Side-chain changes in a nanobody against a DUF4313 protein

Target, a DUF4313 domain-containing protein from Bacteroidales: MTGMHEKYSWEGIKFEIVFEDSQGNPLDAENMVFRFIYRDEAGQSCIISQNGDERINCVFRDGKLIGIFEPNTFRRGILTVERRFCREDPDFEKGYCPYGRQEATNIKII

Starting nanobody: QVQLQESGGGLVQAGGSLRLSCAASGNISSIVHMGWYRQAPGKEREFVAGIFRGRTYYADSVKGRFTISRDNAKNTVYLQMNSLKPEDTAVYYCAAFDLEDFKDYWGQGTQVTVSS

Predicted structure:
């Protein structure tokens, strides 16, 4: 990413969601199970999630997974995201591994 | 919150079969894995079988003998245990991993005893 994307609170927000393994290889986003919790600096929060065919605030279109926030979802500040996801992983006995981390995004609500 | 209720345990002769059931209730919309674990006396709890996104997974010690299945309409998973051996004797626990709470929920366990 080359900088901060500034959005007015009344704008809609769309972005591609991409998953990679620890070596940087792309993973199949259509089959990822995840729950991402976005928060602004004013106490607003909103989720993007996928579990099979059930999607919240995202769509799979033209081979890409697109996150979508409606206008007026957030009020102000830099969005942070708490990422929780599970992927199929044959190295783990039960066949999947959950992952989680929190980080700032490059999206600022002005 | 998720509640899990196991049933179907009991005493069986070696070579015999049992079918365990686990019914899930409560806020189940964010459950992404359901499965069975077991704990023999003096041993750590170990994975037996699980379902993640419609795919089934088995511990090596039970492959070919146990079959896990799910009835989505009843929110119930089943463990068909065939060709039972005395070393399968354990308390069997149903577990469900919930992505919203990011943790496992556990049933109370059901005893399976395999006599020689």
């Amino acid at each position: 990413m080359t900088g901060m994307h500034e959005k007015y609170s009344w704008e809609g927000i769309k972005f591609e969601i991409v998953f990679e393994d620890s070596q940087g290889n792309p993973l199949d986003a259509e089959n990822m199970v995840f729950r991402f919790i976005y928060r602004d600096e004013a106490g607003q929060s909103c989720i993007i999630s996928q579990n099979g065919d059930e999607r919240i605030n995202c769509v799979f279109r033209d081979g890409k997974l697109i996150g979508i926030f409606e206008p007026n979802t957030f009020r102000r500040g830099i969005l942070t995201v708490e990422r929780r996801f599970c992927r199929e992983d044959p190295d783990f006995e039960k066949g999947y591994c959950p992952y989680g981390r929190q980080e700032a995004t490059n999206i600022k609500i002005i | 919150q998720v509640q899990l209720q196991e049933s179907g345990g009991g005493l069986v002769q070696a070579g015999g079969s049992l079918r365990l059931s686990c019914a899930a209730s409560g806020n189940i919309s964010s459950i992404v894995h359901m499965g069975w674990y077991r704990q023999a006396p003096g041993k750590e709890r170990e994975f037996v079988a699980g379902i993640f996104r419609g795919r089934t997974y088995y511990a090596d010690s039970v492959k070919g003998r146990f079959t896990i299945s799910r009835d989505n309409a009843k929110n119930t998973v089943y463990l068909q245990m065939n060709s039972l051996k005395p070393e399968d004797t354990a308390v069997y626990y149903c577990a469900a991993f919930d992505l919203e709470d990011f943790k496992d929920y556990w049933g109370q366990g059901t005893q399976v005893t395999v006599s020689s």

The site spans target strands carrying V33 to R35, R84, C86, E88, Y96 and P98, and a loop including P90 to G95. Numbering is sequential along each chain. Changed positions are the binder's, and the residues they touch are the target's. All structures and binding effects here are computed, not measured. Each candidate is compared with the template, the best design so far.

The first candidate changes Y to R at position 57 (CDR2) and F to W at 97 (CDR3). Y57 hydrogen-bonds to E88 and touches K94 and G95, while F97 meets C86, Y96 and P98. The pair is less likely to bind, by the model. No reliable pose emerges to explain why.

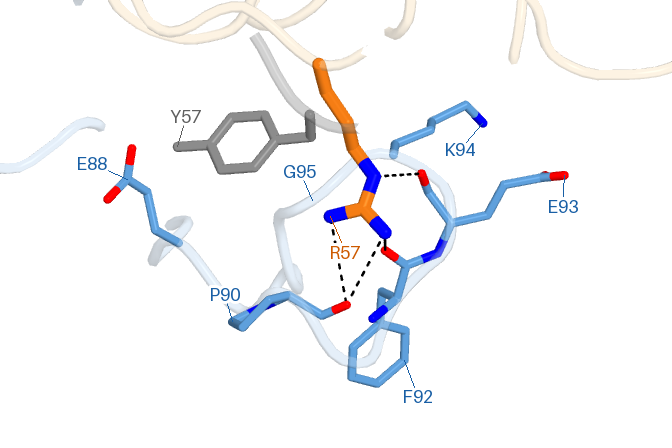
Y to R at 57 near target E88 and K94, with the old side chain gray, the new orange and the target blue. Here and below, any dashes link polar atoms that lie close in one sampled model; some don't hold up in repeat predictions, and the text doesn't count them.

Next is F to L at 102 in CDR3, where the ring lies against R84, P98, Y99 and G100. This is predicted to stabilize the complex and becomes the template. Leucine touches only R84, and binder F97 loses C86. A smaller hydrophobic group may fit more comfortably along the arginine.

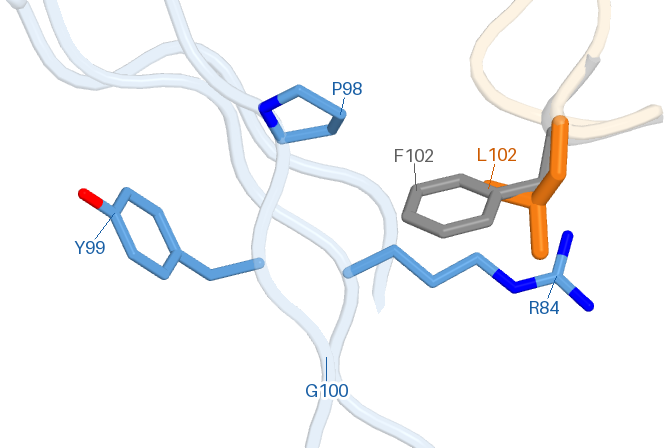
F to L at 102, with target R84, P98, Y99 and G100.

H to W at 33 (CDR1) comes with F to Y at 97. Histidine touches K94 and Y96, and phenylalanine touches Y96 and P98. The candidate is predicted to bind more tightly, and both changes stay. Those contacts persist, and tryptophan adds a hydrogen bond to the K94 backbone, a plausible gain, although binder Y37 loses its bond to K94.

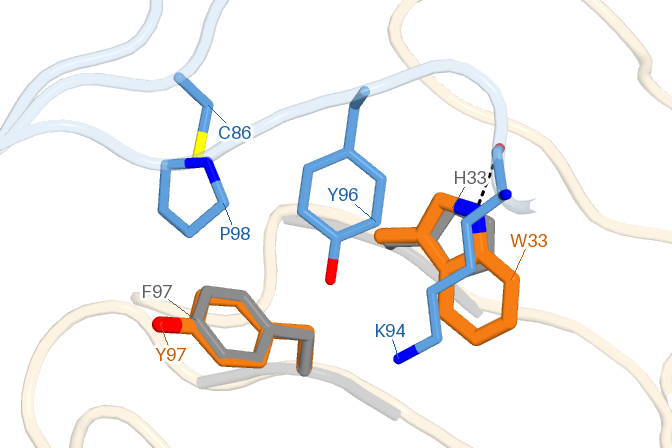
H to W at 33 and F to Y at 97, with target K94, Y96 and P98.

In CDR3, E to Y at 100 and D to Y at 104 replace the salt-bridge partners of R35 and K94. The model finds binding far less likely and cannot place the nanobody with confidence. Neutral rings presumably cannot stand in for acids facing these positive charges.

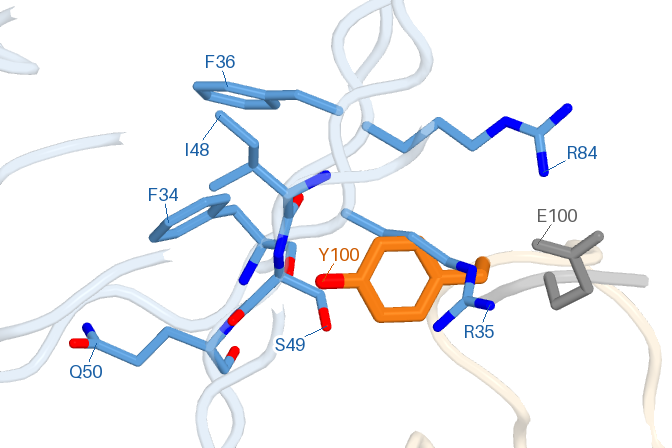
E to Y at 100, overlaid on the template's pose near target R35 and R84.

L to Y at 102 puts a phenol where leucine meets R84. The complex is predicted to be strongly destabilized. The pose is uncertain, but the ring and hydroxyl may be too bulky here.

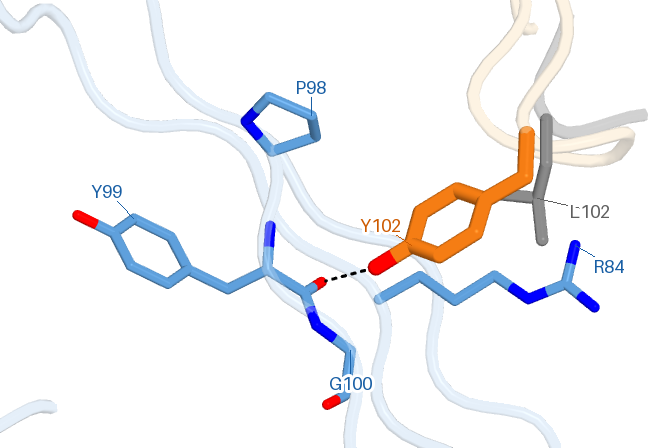
L to Y at 102, with target R84 and P98.

R to N at 53 (CDR2) accompanies L to F at 102. Arginine bonds to the N31 backbone and touches V33, and leucine rests on R84. Predicted binding weakens. Asparagine keeps the bond and phenylalanine adds P98, but binder S29 loses N51 and binder L99 loses R35. These losses may outweigh gains that include a salt bridge from binder E100 to R84.

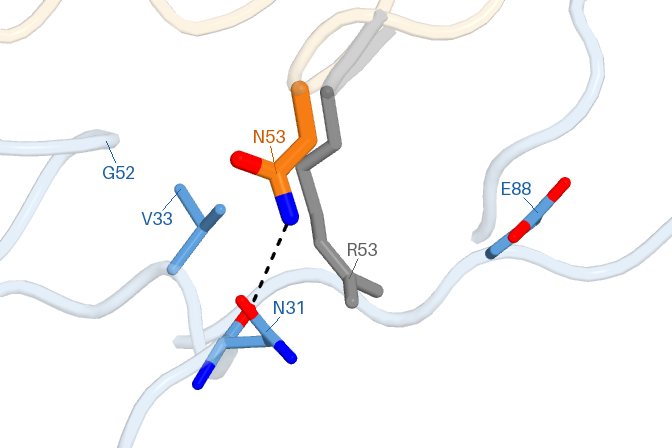
R to N at 53, with target N31 and V33.

Another candidate makes Y to V at 97 and L to Q at 99, both in CDR3. Tyrosine contacts Y96 and P98, while leucine sits among F34, R35, R84 and C86. It is much less likely to bind, by the model, and has no dependable pose. Either change could remove useful hydrophobic packing.

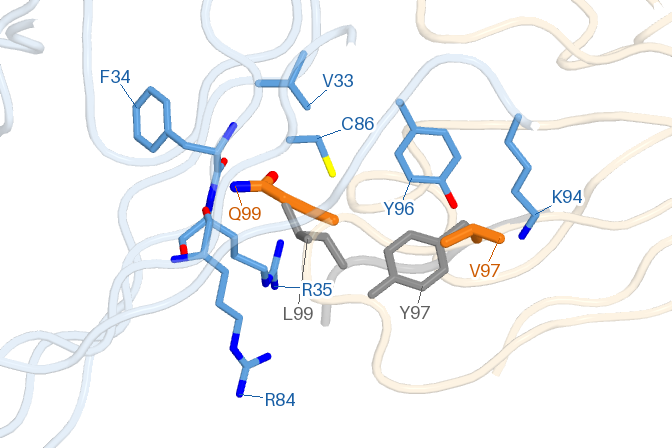
Y to V at 97 and L to Q at 99, overlaid on the template's pose near target F34, C86 and Y96.

The same L to Q at 99 is paired with W to Y at 33, where the indole bonds to the K94 backbone and touches Y96. Much weaker binding is predicted. The placement is unresolved, so neither change can be singled out.

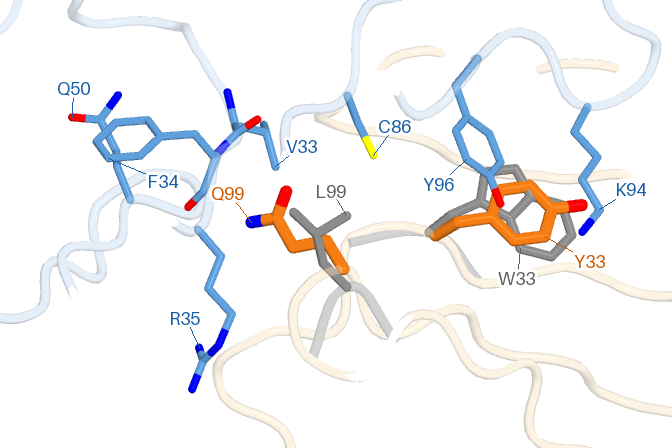
L to Q at 99 and W to Y at 33, overlaid on the template's pose near target F34, K94 and Y96.

S to V at 30 (CDR1), which grazes R35 and N51, joins Y to W at 57, which bonds to E88. Together they are predicted to destabilize the complex greatly. Valine remains peripheral, while tryptophan touches E88 and G95 but loses the hydrogen bond and K94. The larger ring may suit this polar loop poorly.

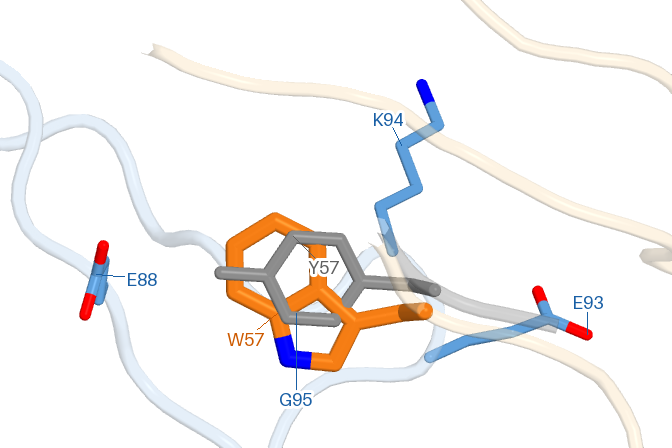
Y to W at 57, with target E88, K94 and G95.

Y to F at 57 removes the hydroxyl beside E88, and L to V at 99 shortens the side chain meeting F34 and C86. Modelled binding becomes far less likely, with no trustworthy pose. Lost hydrogen bonding or shorter reach could be responsible.

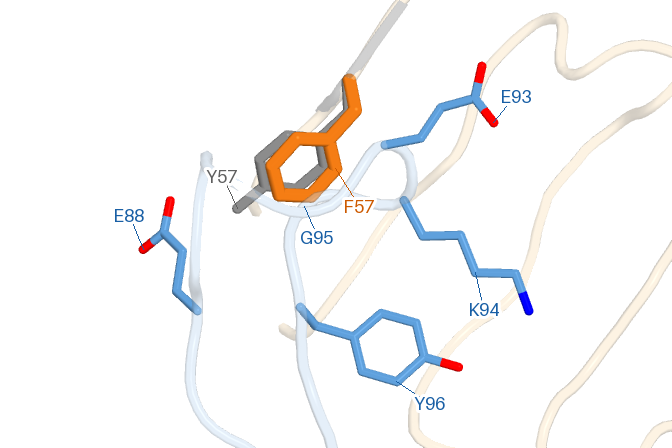
Y to F at 57, overlaid on the template's pose near target E88 and K94.

In CDR2, R to G at 55 and Y to K at 57 replace a salt bridge and a hydrogen bond to E88. Tighter binding is predicted, and the template takes both. Glycine hardly reaches E88, but lysine bonds to the backbone of P90, F92 and E93. Its flexible chain and amine probably suit the loop's carbonyls.

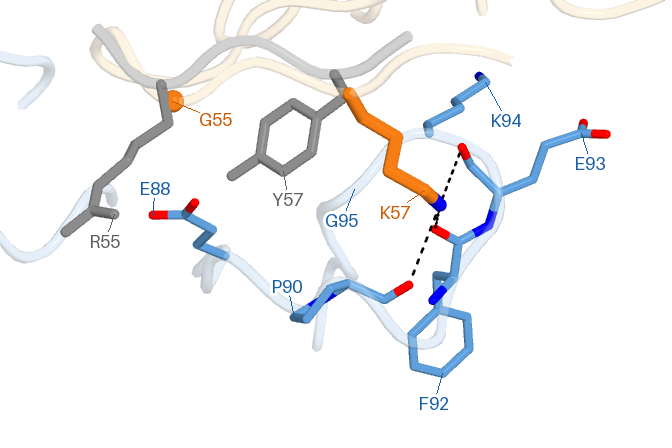
R to G at 55 and Y to K at 57, with target E88, P90, F92 and E93.

L to G at 99 and L to P at 102 replace the leucines that flank R84. The predicted complex is far less stable, and its geometry is uncertain. Glycine offers no side chain for packing, and proline may distort CDR3.

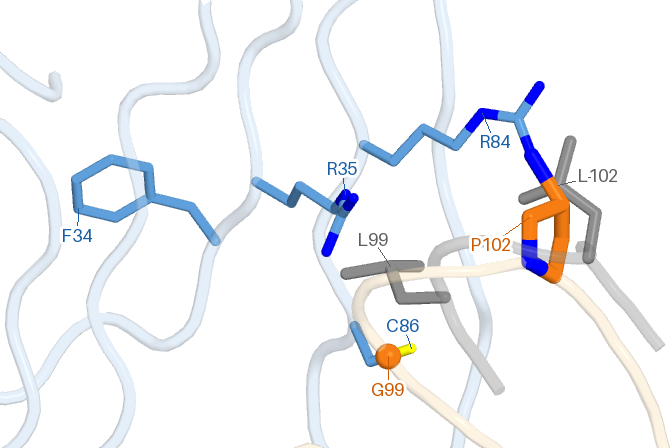
L to G at 99 and L to P at 102, overlaid views aside, with target F34, R35, R84 and C86.

F to G at 52 (CDR2) removes a ring touching V33, C86, R87, E88 and Y96, while D to E at 104 lengthens the partner of K94. By the model, this candidate is far less likely to bind. No pose is convincing, though a cavity at 52 is a possible cause.

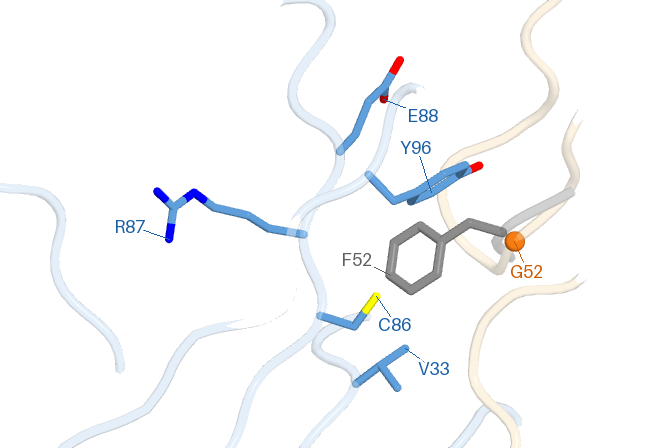
F to G at 52, with target V33, E88 and Y96.

S to G at 30, now against R35, comes with L to I at 102, against R84. The pair is predicted to bind more weakly. Glycine makes no lasting contact, while isoleucine retains R84. The lost contact or the altered branching may account for it.

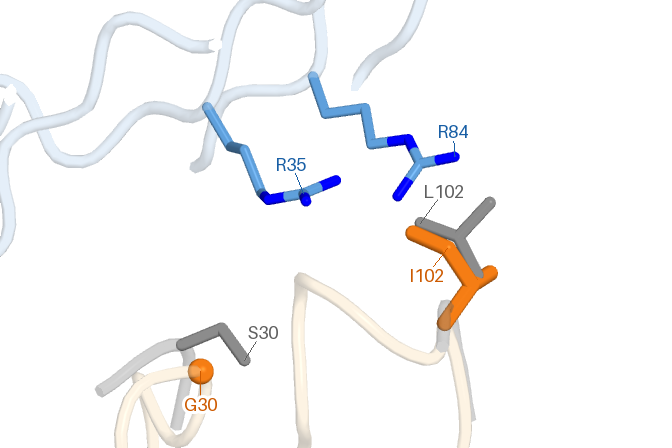
S to G at 30 and L to I at 102, with target R35 and R84.

W to V at 33 replaces the indole that spans K94 and Y96. Alone, it is predicted to destabilize the complex severely. Valine retains Y96 but neither touches nor bonds to K94. Packing gained elsewhere apparently cannot make up for the indole's reach and hydrogen bond.

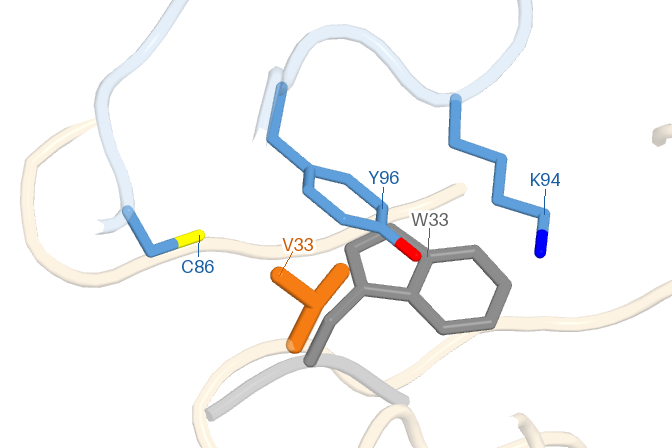
W to V at 33, with target C86, K94 and Y96.

F to H at 52 and R to S at 53 alter a ring spanning V33 to Y96 and an arginine bonded to N31. This candidate is more likely to bind, by the model, and becomes the template. Histidine keeps E88 and Y96, and serine contributes little contact. Binder V32 gains C86 and Y96, and framework Y37 bonds to E93, although some other packing is lost. The smaller residues may let the nanobody settle differently.

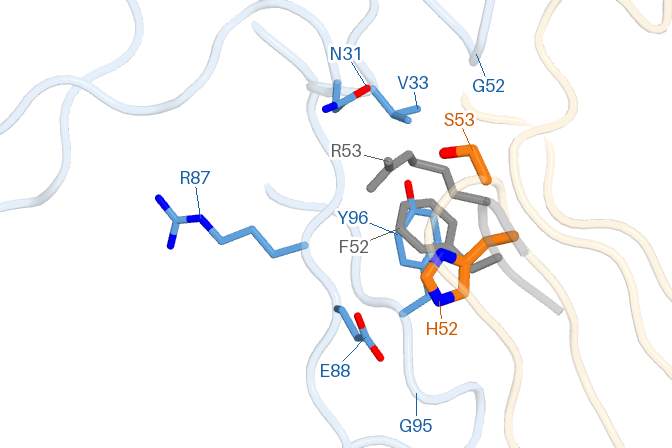
F to H at 52 and R to S at 53, with target N31, V33, E88 and Y96.

W to H at 33, beside K94 and Y96, and L to F at 102, beside R84, restore starting residues. Predicted binding is much weaker. Both keep their packing partners, but the bond from 33 to the K94 backbone disappears, and binder Y37 switches from E93 to K94. This again suggests that the indole's bond matters, though 102 may contribute.

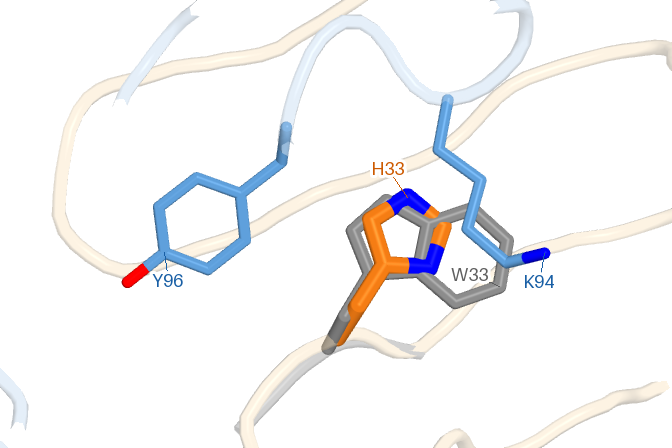
W to H at 33, with target K94 and Y96.

L to Q at 99, by itself, replaces the leucine among F34, R35, R84 and C86. It is predicted to destabilize the complex. Glutamine keeps R35 and the backbone bond to R84 but loses F34 and C86, suggesting that this spot prefers a nonpolar side chain.

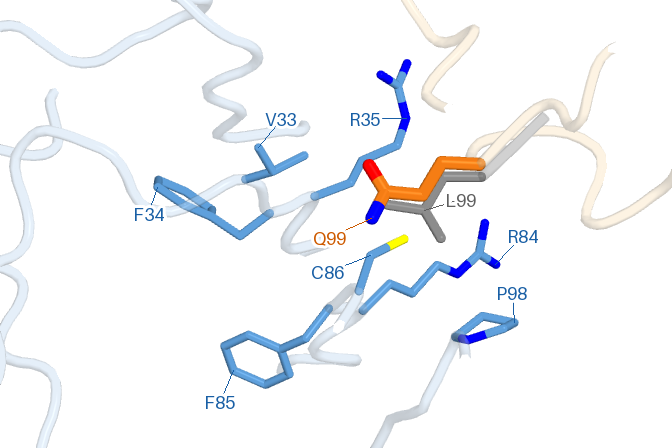
L to Q at 99, with target F34, R35, R84 and C86.

The best design carries W33, H52, S53, G55, K57, Y97 and L102. It has a confidently modelled interface and is predicted to bind far more tightly than the starting nanobody.

Final sequence: QVQLQESGGGLVQAGGSLRLSCAASGNISSIVWMGWYRQAPGKEREFVAGIHSGGTKYADSVKGRFTISRDNAKNTVYLQMNSLKPEDTAVYYCAAYDLEDLKDYWGQGTQVTVSS

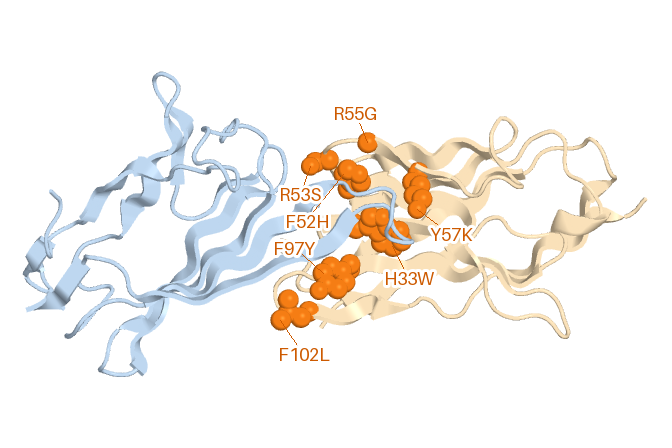
The final complex, with the target pale blue, the binder pale orange and changed side chains as orange spheres.

The predictions favor tryptophan at binder position 33, bonding to the target's K94 backbone and covering Y96, leucine at 99 against F34 and C86, and leucine at 102 along R84. Single changes support each of these. Evidence from paired changes favors lysine at 57 for the target's P90 to E93 backbone, rings at 52 and 97, small residues at 53 and 55, and keeping binder E100 and D104 opposite target R35 and K94. The predictions argue against shrinking 33, making 99 polar or short, putting an aromatic at 102, or removing the side chain at 52.